Scientist: A lone tryptophan sits in a helix of our target, a bacterial BrnT family toxin, at the site facing our nanobody.

The target is: MKIEFDSNKSEKNSQERGLPFDNVKAFDWQTAVIIPDVRFDYPEPRLTATGFIDERLYVICFTLIAQGISVISFRKANKREVKKYEQQKSFSR

The starting binder is: QLQLVESGGGLVQAGGSMRLSCAASRNVSNYLVGWHRQAPGKQRELVAKILETLVDYADSVKGRFTISRDNTKNTVYLQMNSLKVEDTAVYYCAATPLGSFRDYWGQGTQVTVSS

Modelled complex:
Amino acid sequence: MKIEFDSNKSEKNSQERGLPFDNVKAFDWQTAVIIPDVRFDYPEPRLTATGFIDERLYVICFTLIAQGISVISFRKANKREVKKYEQQKSFSR
Amino acid sequence: QLQLVESGGGLVQAGGSMRLSCAASRNVSNYLVGWHRQAPGKQRELVAKILETLVDYADSVKGRFTISRDNTKNTVYLQMNSLKVEDTAVYYCAATPLGSFRDYWGQGTQVTVSS
Repeated sequence: MKIEFDSNKSEKNSQERGLPFDNVKAFDWQTAVIIPDVRFDYPEPRLTATGFIDERLYVICFTLIAQGISVISFRKANKREVKKYEQQKSFSR
Repeated sequence: QLQLVESGGGLVQAGGSMRLSCAASRNVSNYLVGWHRQAPGKQRELVAKILETLVDYADSVKGRFTISRDNTKNTVYLQMNSLKVEDTAVYYCAATPLGSFRDYWGQGTQVTVSS
């Protein structure tokens, strides 16, 4: 699966958050919770994945491309998102 | 490990409709699932793909085909309307776990559109 992103967005995210988008390569997609991103009426549909890199939860906003995904944003999960992830995994068990 | 079984193919007249099913042996909600087709003498091509609520289509089928899924049945569907002779092909279901290079394929189902 191909992972693409805007290099300028990645560099800005690295400077502001310490999270270059290349780090998404270590994201555990198999245990991620993936839901539609409906916060705005986006011109293209987006998904949000909450999942682990090592022992910490992160949130990736992304969309589909021809041979994979395009990463739009990448950040640490906040407290509400961690709690929601844990509830989803406890219920899905 | 994952098994995919296509069904619903057959003979249909041009202008008609047909629905293909791809039954998965386990939950595929975190998989990129697609329908591909291969006409005689041509290369296999992606027709439609779905991940959660995101769908995408080849230009040749936009407005005529609809991909959808029913997670309670672990099944992905391809609704094909306004069928053309050019849609004649073997249709394959394929699934790729996100973050993986391992693809799973079904055996295919024949769709024949007659004029």

Colleague: Every structure and outcome here is a computed prediction, and none comes from an experiment. Numbering is sequential along each chain, without an antibody scheme. Each round alters the template, meaning the best design so far.

Scientist: Binder K49, in CDR2, touches target L64 and hydrogen-bonds to the backbone of I65 and A66. What happens to affinity with K49->Q?

Colleague: Predicted affinity rises sharply, and this becomes the template. Glutamine bonds to the target backbone at I65 and Q67 and touches L64 and A66. Its neutral amide, both donor and acceptor, may suit this loop better than a charge.

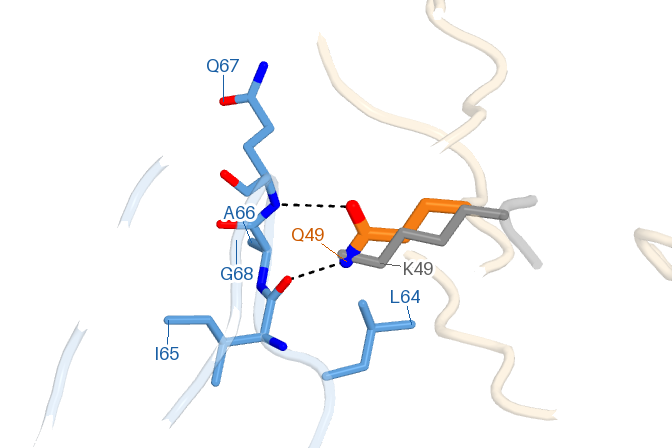
K49->Q, with the old side chain gray, the new one orange, and target L64 through G68 blue. The close-ups each come from a single predicted structure, whose polar contacts are dashed; the text follows the consensus of the predictions, so the two can differ.

Scientist: Binder L54, in CDR2, nestles among target P45, R46, L47, T63 and L64. Would L54->D make a stronger or weaker candidate?

Colleague: Far weaker, the predictions suggest, so we keep leucine. No reliable pose emerges. Burying a carboxylate in this largely nonpolar patch is probably costly.

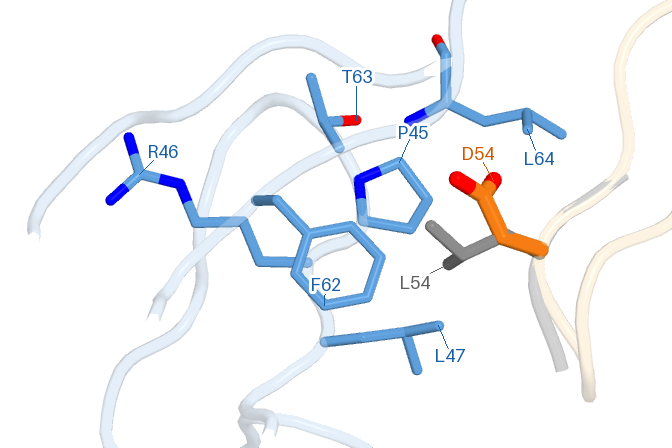
L54->D laid onto the earlier pose, near target P45, L47 and L64.

Scientist: Binder D56, in CDR2, rests against target L64. Does D56->V favour binding?

Colleague: It is predicted to, and the swap is kept. Valine touches target L64, I65 and A66, a nonpolar stretch that plausibly prefers it to an acid. Binder Q49 gives up those residues and settles against target Q67.

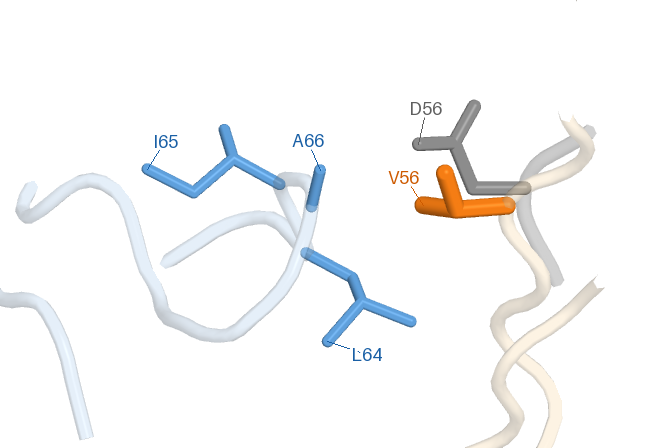
D56->V beside target L64, I65 and A66.

Scientist: Binder L54 occupies its patch, while L98, in CDR3, touches target M1 and the tryptophan, W29, and bonds through its backbone to Q30. How do L54->M and L98->V alter the interaction?

Colleague: The modelled interaction is greatly diminished, and neither stays. Methionine keeps leucine's partners, but valine loses the bond to target Q30. Shape may matter, though neither swap can be blamed alone.

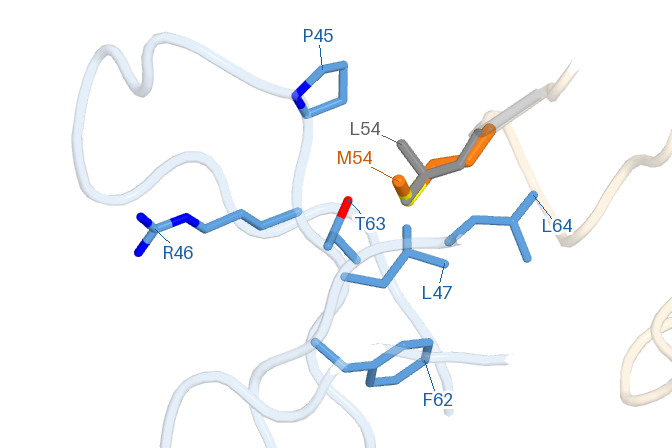
L54->M among target P45, L47 and L64.

Scientist: Binder V55, in CDR2, grazes target L64, and T96, in CDR3, grazes target M1. What happens with V55->S and T96->M?

Colleague: Computed affinity rises, and both join the template. Serine remains peripheral, while methionine reaches target M1 and Q67. Its length may help, but the two effects aren't separated.

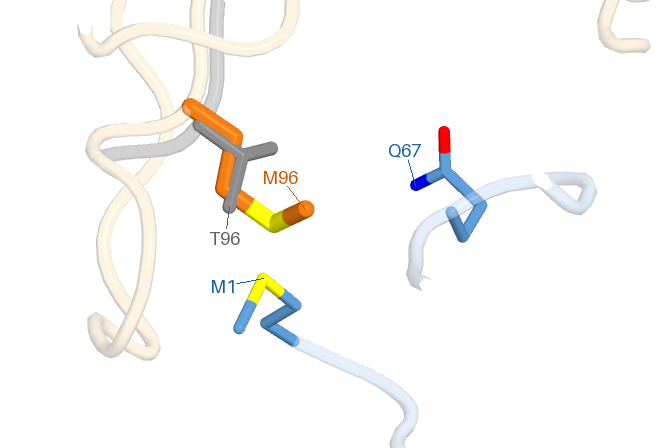
T96->M with target M1 and Q67.

Scientist: Binder Q49 bonds to target Q67, and E52, in CDR2, lies against target I34 and L47. Would Q49->K with E52->R be stronger or weaker?

Colleague: Much weaker in prediction, so both are dropped. Arginine adds a bond to target I34's backbone, and lysine bonds to A66's. But binder positions 32, 49 and 96 all lose target Q67, which may outweigh that.

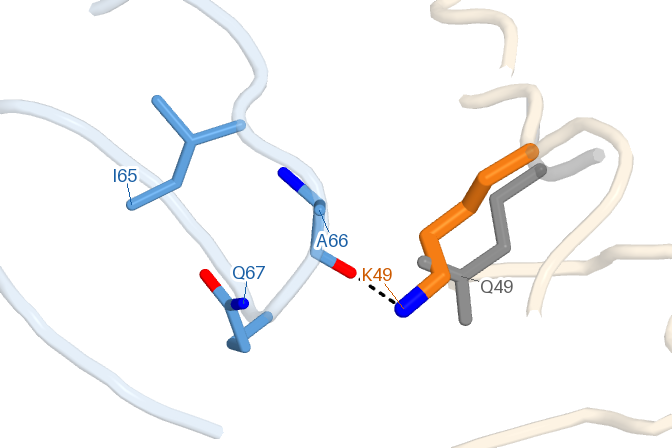
Q49->K near target I65, A66 and Q67.

Scientist: Binder L51, in CDR2, meets target L47, F62 and L64, and binder L98 meets target M1 and W29. Do L51->I and L98->F favour binding or disfavour it?

Colleague: They strongly disfavour predicted binding, and the template stands. There is no dependable pose to interpret. Altered branching, the larger ring or both might spoil the fit.

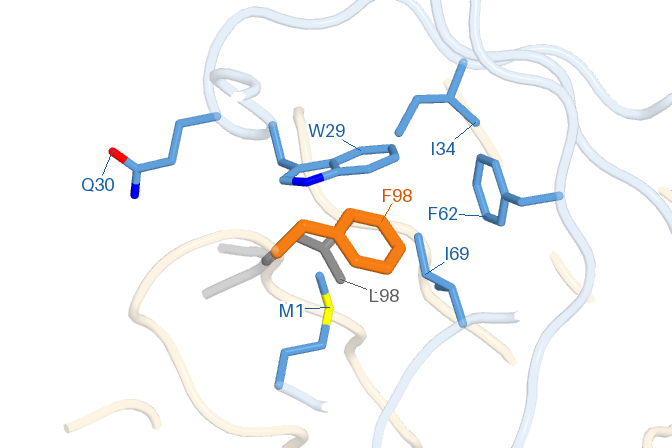
L98->F with target M1, W29 and F62.

Scientist: Binder P97, in CDR3, only brushes target Q30. How does P97->T alter the interaction?

Colleague: It is diminished in the model, so proline stays. Threonine contacts target Q30 and binder Y31 bonds to it, but binder N30, L98 and S100 lose hydrogen bonds from their backbones. Proline may hold the loop in shape for those.

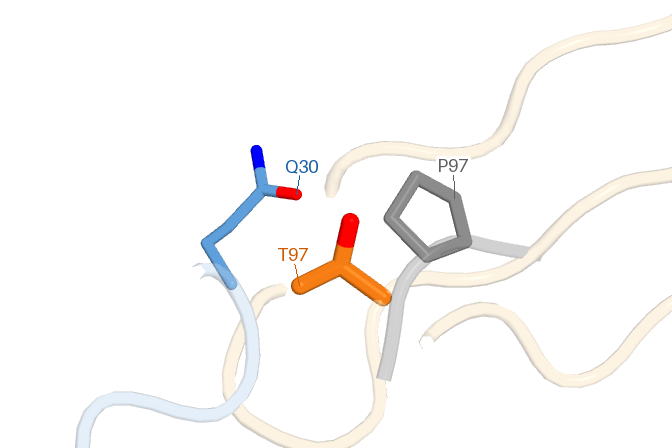
P97->T beside target Q30.

Scientist: Binder V56 touches target L64 and I65, and binder P97 still brushes target Q30. What happens with V56->I and P97->Y?

Colleague: Expected affinity falls steeply, and neither is kept. Isoleucine trades target L64 for A66. Tyrosine reaches target W29 and bonds to Q30, yet the backbones of binder N30 and L98 lose their Q30 bonds. That echoes the threonine result, though either swap could contribute.

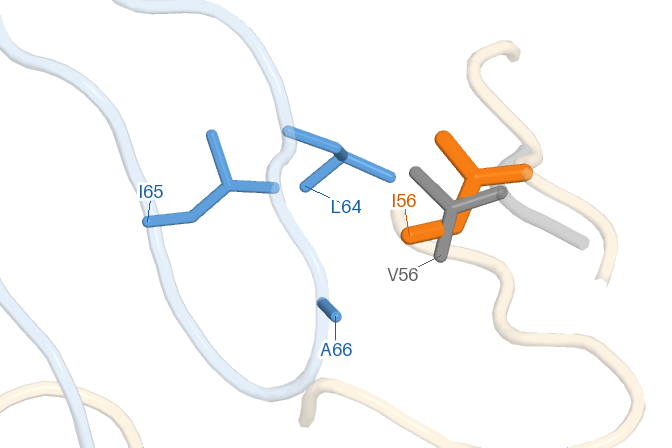
V56->I against target L64, I65 and A66.

Scientist: Back at binder L54, between target P45 to L47 and T63 to L64, would L54->I be stronger or weaker?

Colleague: Weaker, by prediction, so leucine remains. Isoleucine loses target T63, perhaps because branching nearer the backbone fills the space less well.

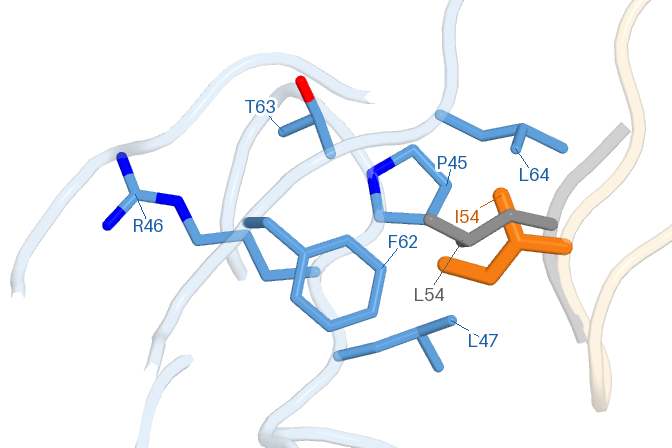
L54->I among target P45, L47, T63 and L64.

Scientist: Binder I50, in CDR2, hardly reaches target L64. Does I50->F favour binding?

Colleague: Computed binding suffers badly, and the swap is dropped. Phenylalanine is just as peripheral, and binder M96 loses target Q67. The contacts don't explain so large a fall.

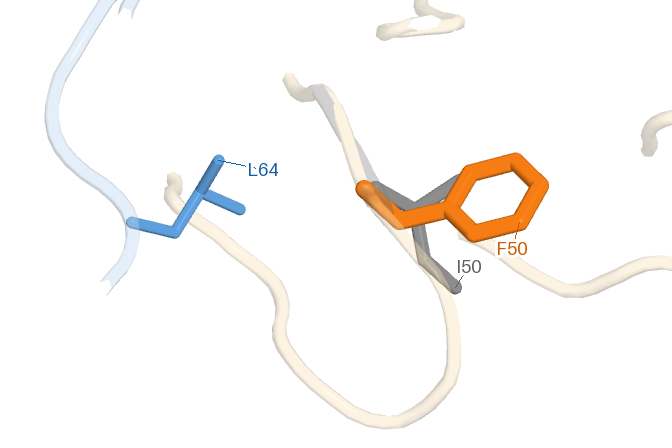
I50->F near target L64.

Scientist: Binder L32, in CDR1, leans on target L64 and Q67. How does L32->I alter the interaction?

Colleague: It leaves the predicted interaction about the same, and the template is unchanged. Isoleucine keeps target L64 and exchanges Q67 for G68, apparently an even trade.

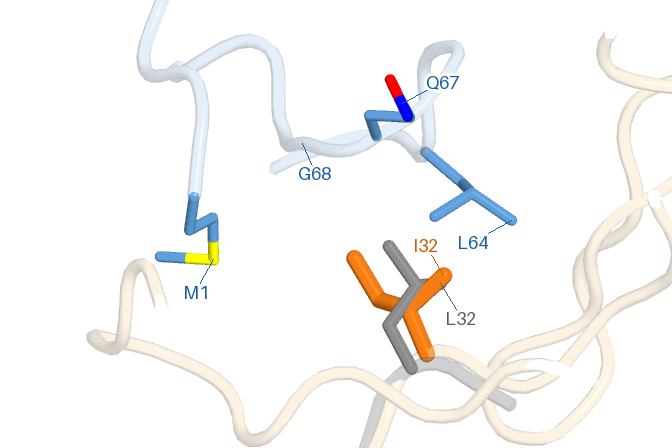
L32->I with target L64, Q67 and G68.

Scientist: Binder L51 sits against target L47, F62 and L64, while G99, in CDR3, skims target M1 and W29. What happens with L51->W and G99->Y?

Colleague: Predicted affinity plunges, so both are discarded. No trustworthy pose results. Two big rings may crowd the interface, or the loop may need glycine's flexibility.

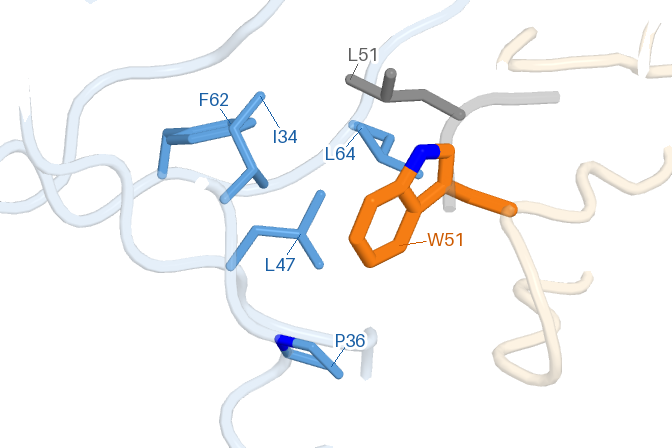
L51->W near target L47, F62 and L64.

Scientist: Binder Q49 bonds to both backbone and side chain of target Q67. Would Q49->H be stronger or weaker?

Colleague: Weaker, as modelled, so glutamine stays. Histidine bonds to target I65's backbone and touches A66 instead. Like lysine, it misses Q67, which may be glutamine's advantage.

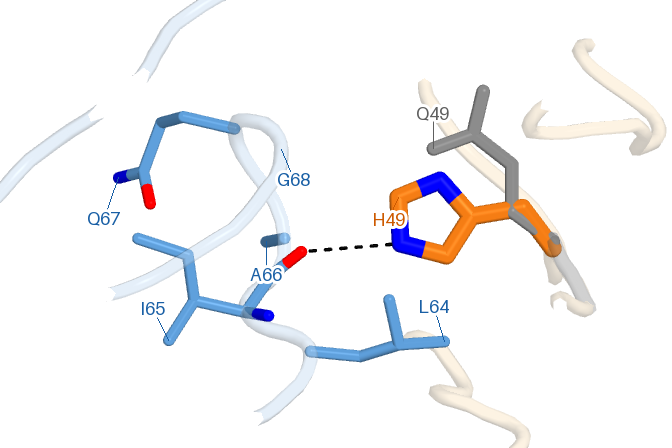
Q49->H beside target L64 through G68.

Scientist: Binder L98 contacts target M1, W29 and Q30. Does L98->M favour binding or disfavour it?

Colleague: Neither, the predictions suggest, and we retain leucine. Methionine preserves the packing and the backbone bond to target Q30, so a flexible chain of similar size seems acceptable.

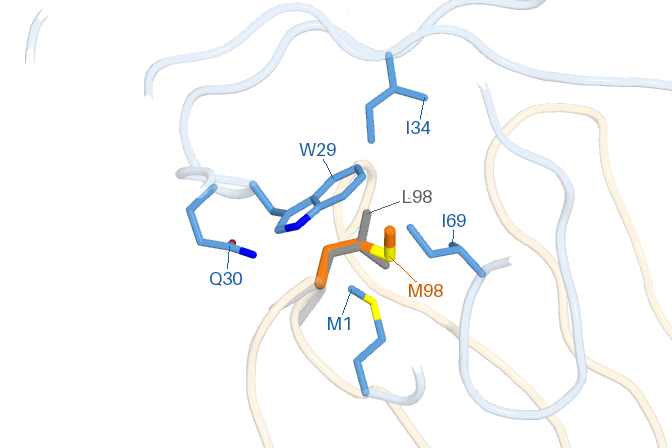
L98->M with target M1, W29 and Q30.

Scientist: Binder I50 has just its glancing contact with target L64. How does I50->L alter the interaction?

Colleague: The computed interaction is greatly diminished, so isoleucine stays. Leucine makes no lasting target contact, and binder N30's backbone loses its bond to target Q30. Since phenylalanine also fares badly, isoleucine may support the binder's own structure.

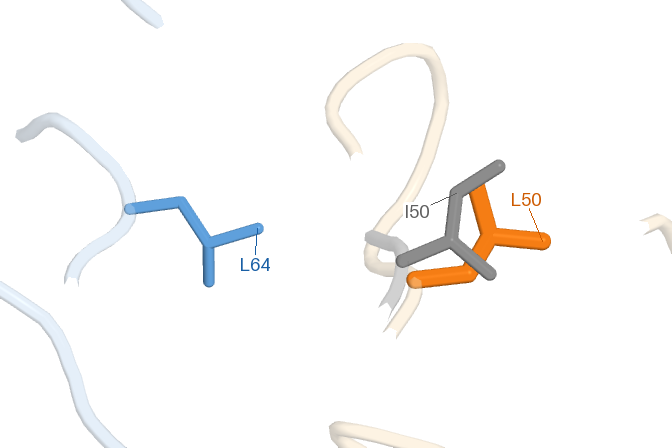
I50->L near target L64.

Scientist: Which design comes out best overall?

Colleague: The one carrying K49->Q, V55->S, D56->V and T96->M. It is predicted to bind far better than the start, and its interface is confidently modelled.

Its sequence is: QLQLVESGGGLVQAGGSMRLSCAASRNVSNYLVGWHRQAPGKQRELVAQILETLSVYADSVKGRFTISRDNTKNTVYLQMNSLKVEDTAVYYCAAMPLGSFRDYWGQGTQVTVSS

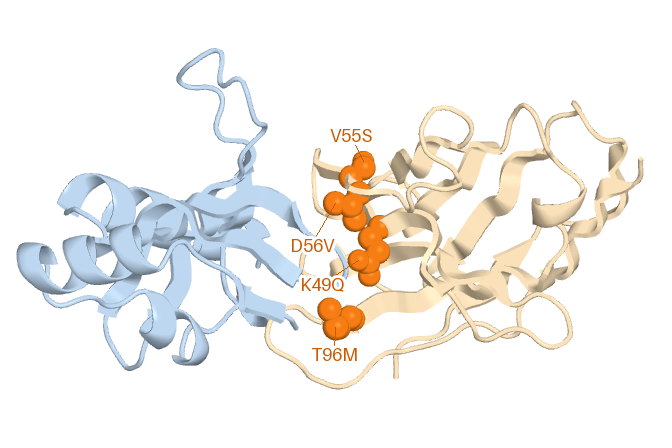
The final complex, with the target pale blue, the binder pale orange, and side chains that differ from the start as orange spheres.

Scientist: So what does this target want from a binder?

Colleague: The predictions favour medium-sized nonpolar side chains over the target's strands around L47, F62 and L64. The binder supplies leucines at 51 and 54, valine at 56, and leucine or isoleucine at 32. Target M1 and W29 take leucine or methionine from binder position 98, and methionine at 96, seen only alongside serine at 55, bridges target M1 and Q67.

They also favour hydrogen bonds around that core, from binder Q49 to target Q67, binder N30 and L98 to target Q30, and binder S100 to target M1. Keep binder I50 and P97, however little they touch. Avoid acids at 54 and 56 and lysine or histidine at 49, and be wary of added aromatic rings. Even a leucine-isoleucine exchange can cost predicted affinity, as it does at 50 and 54.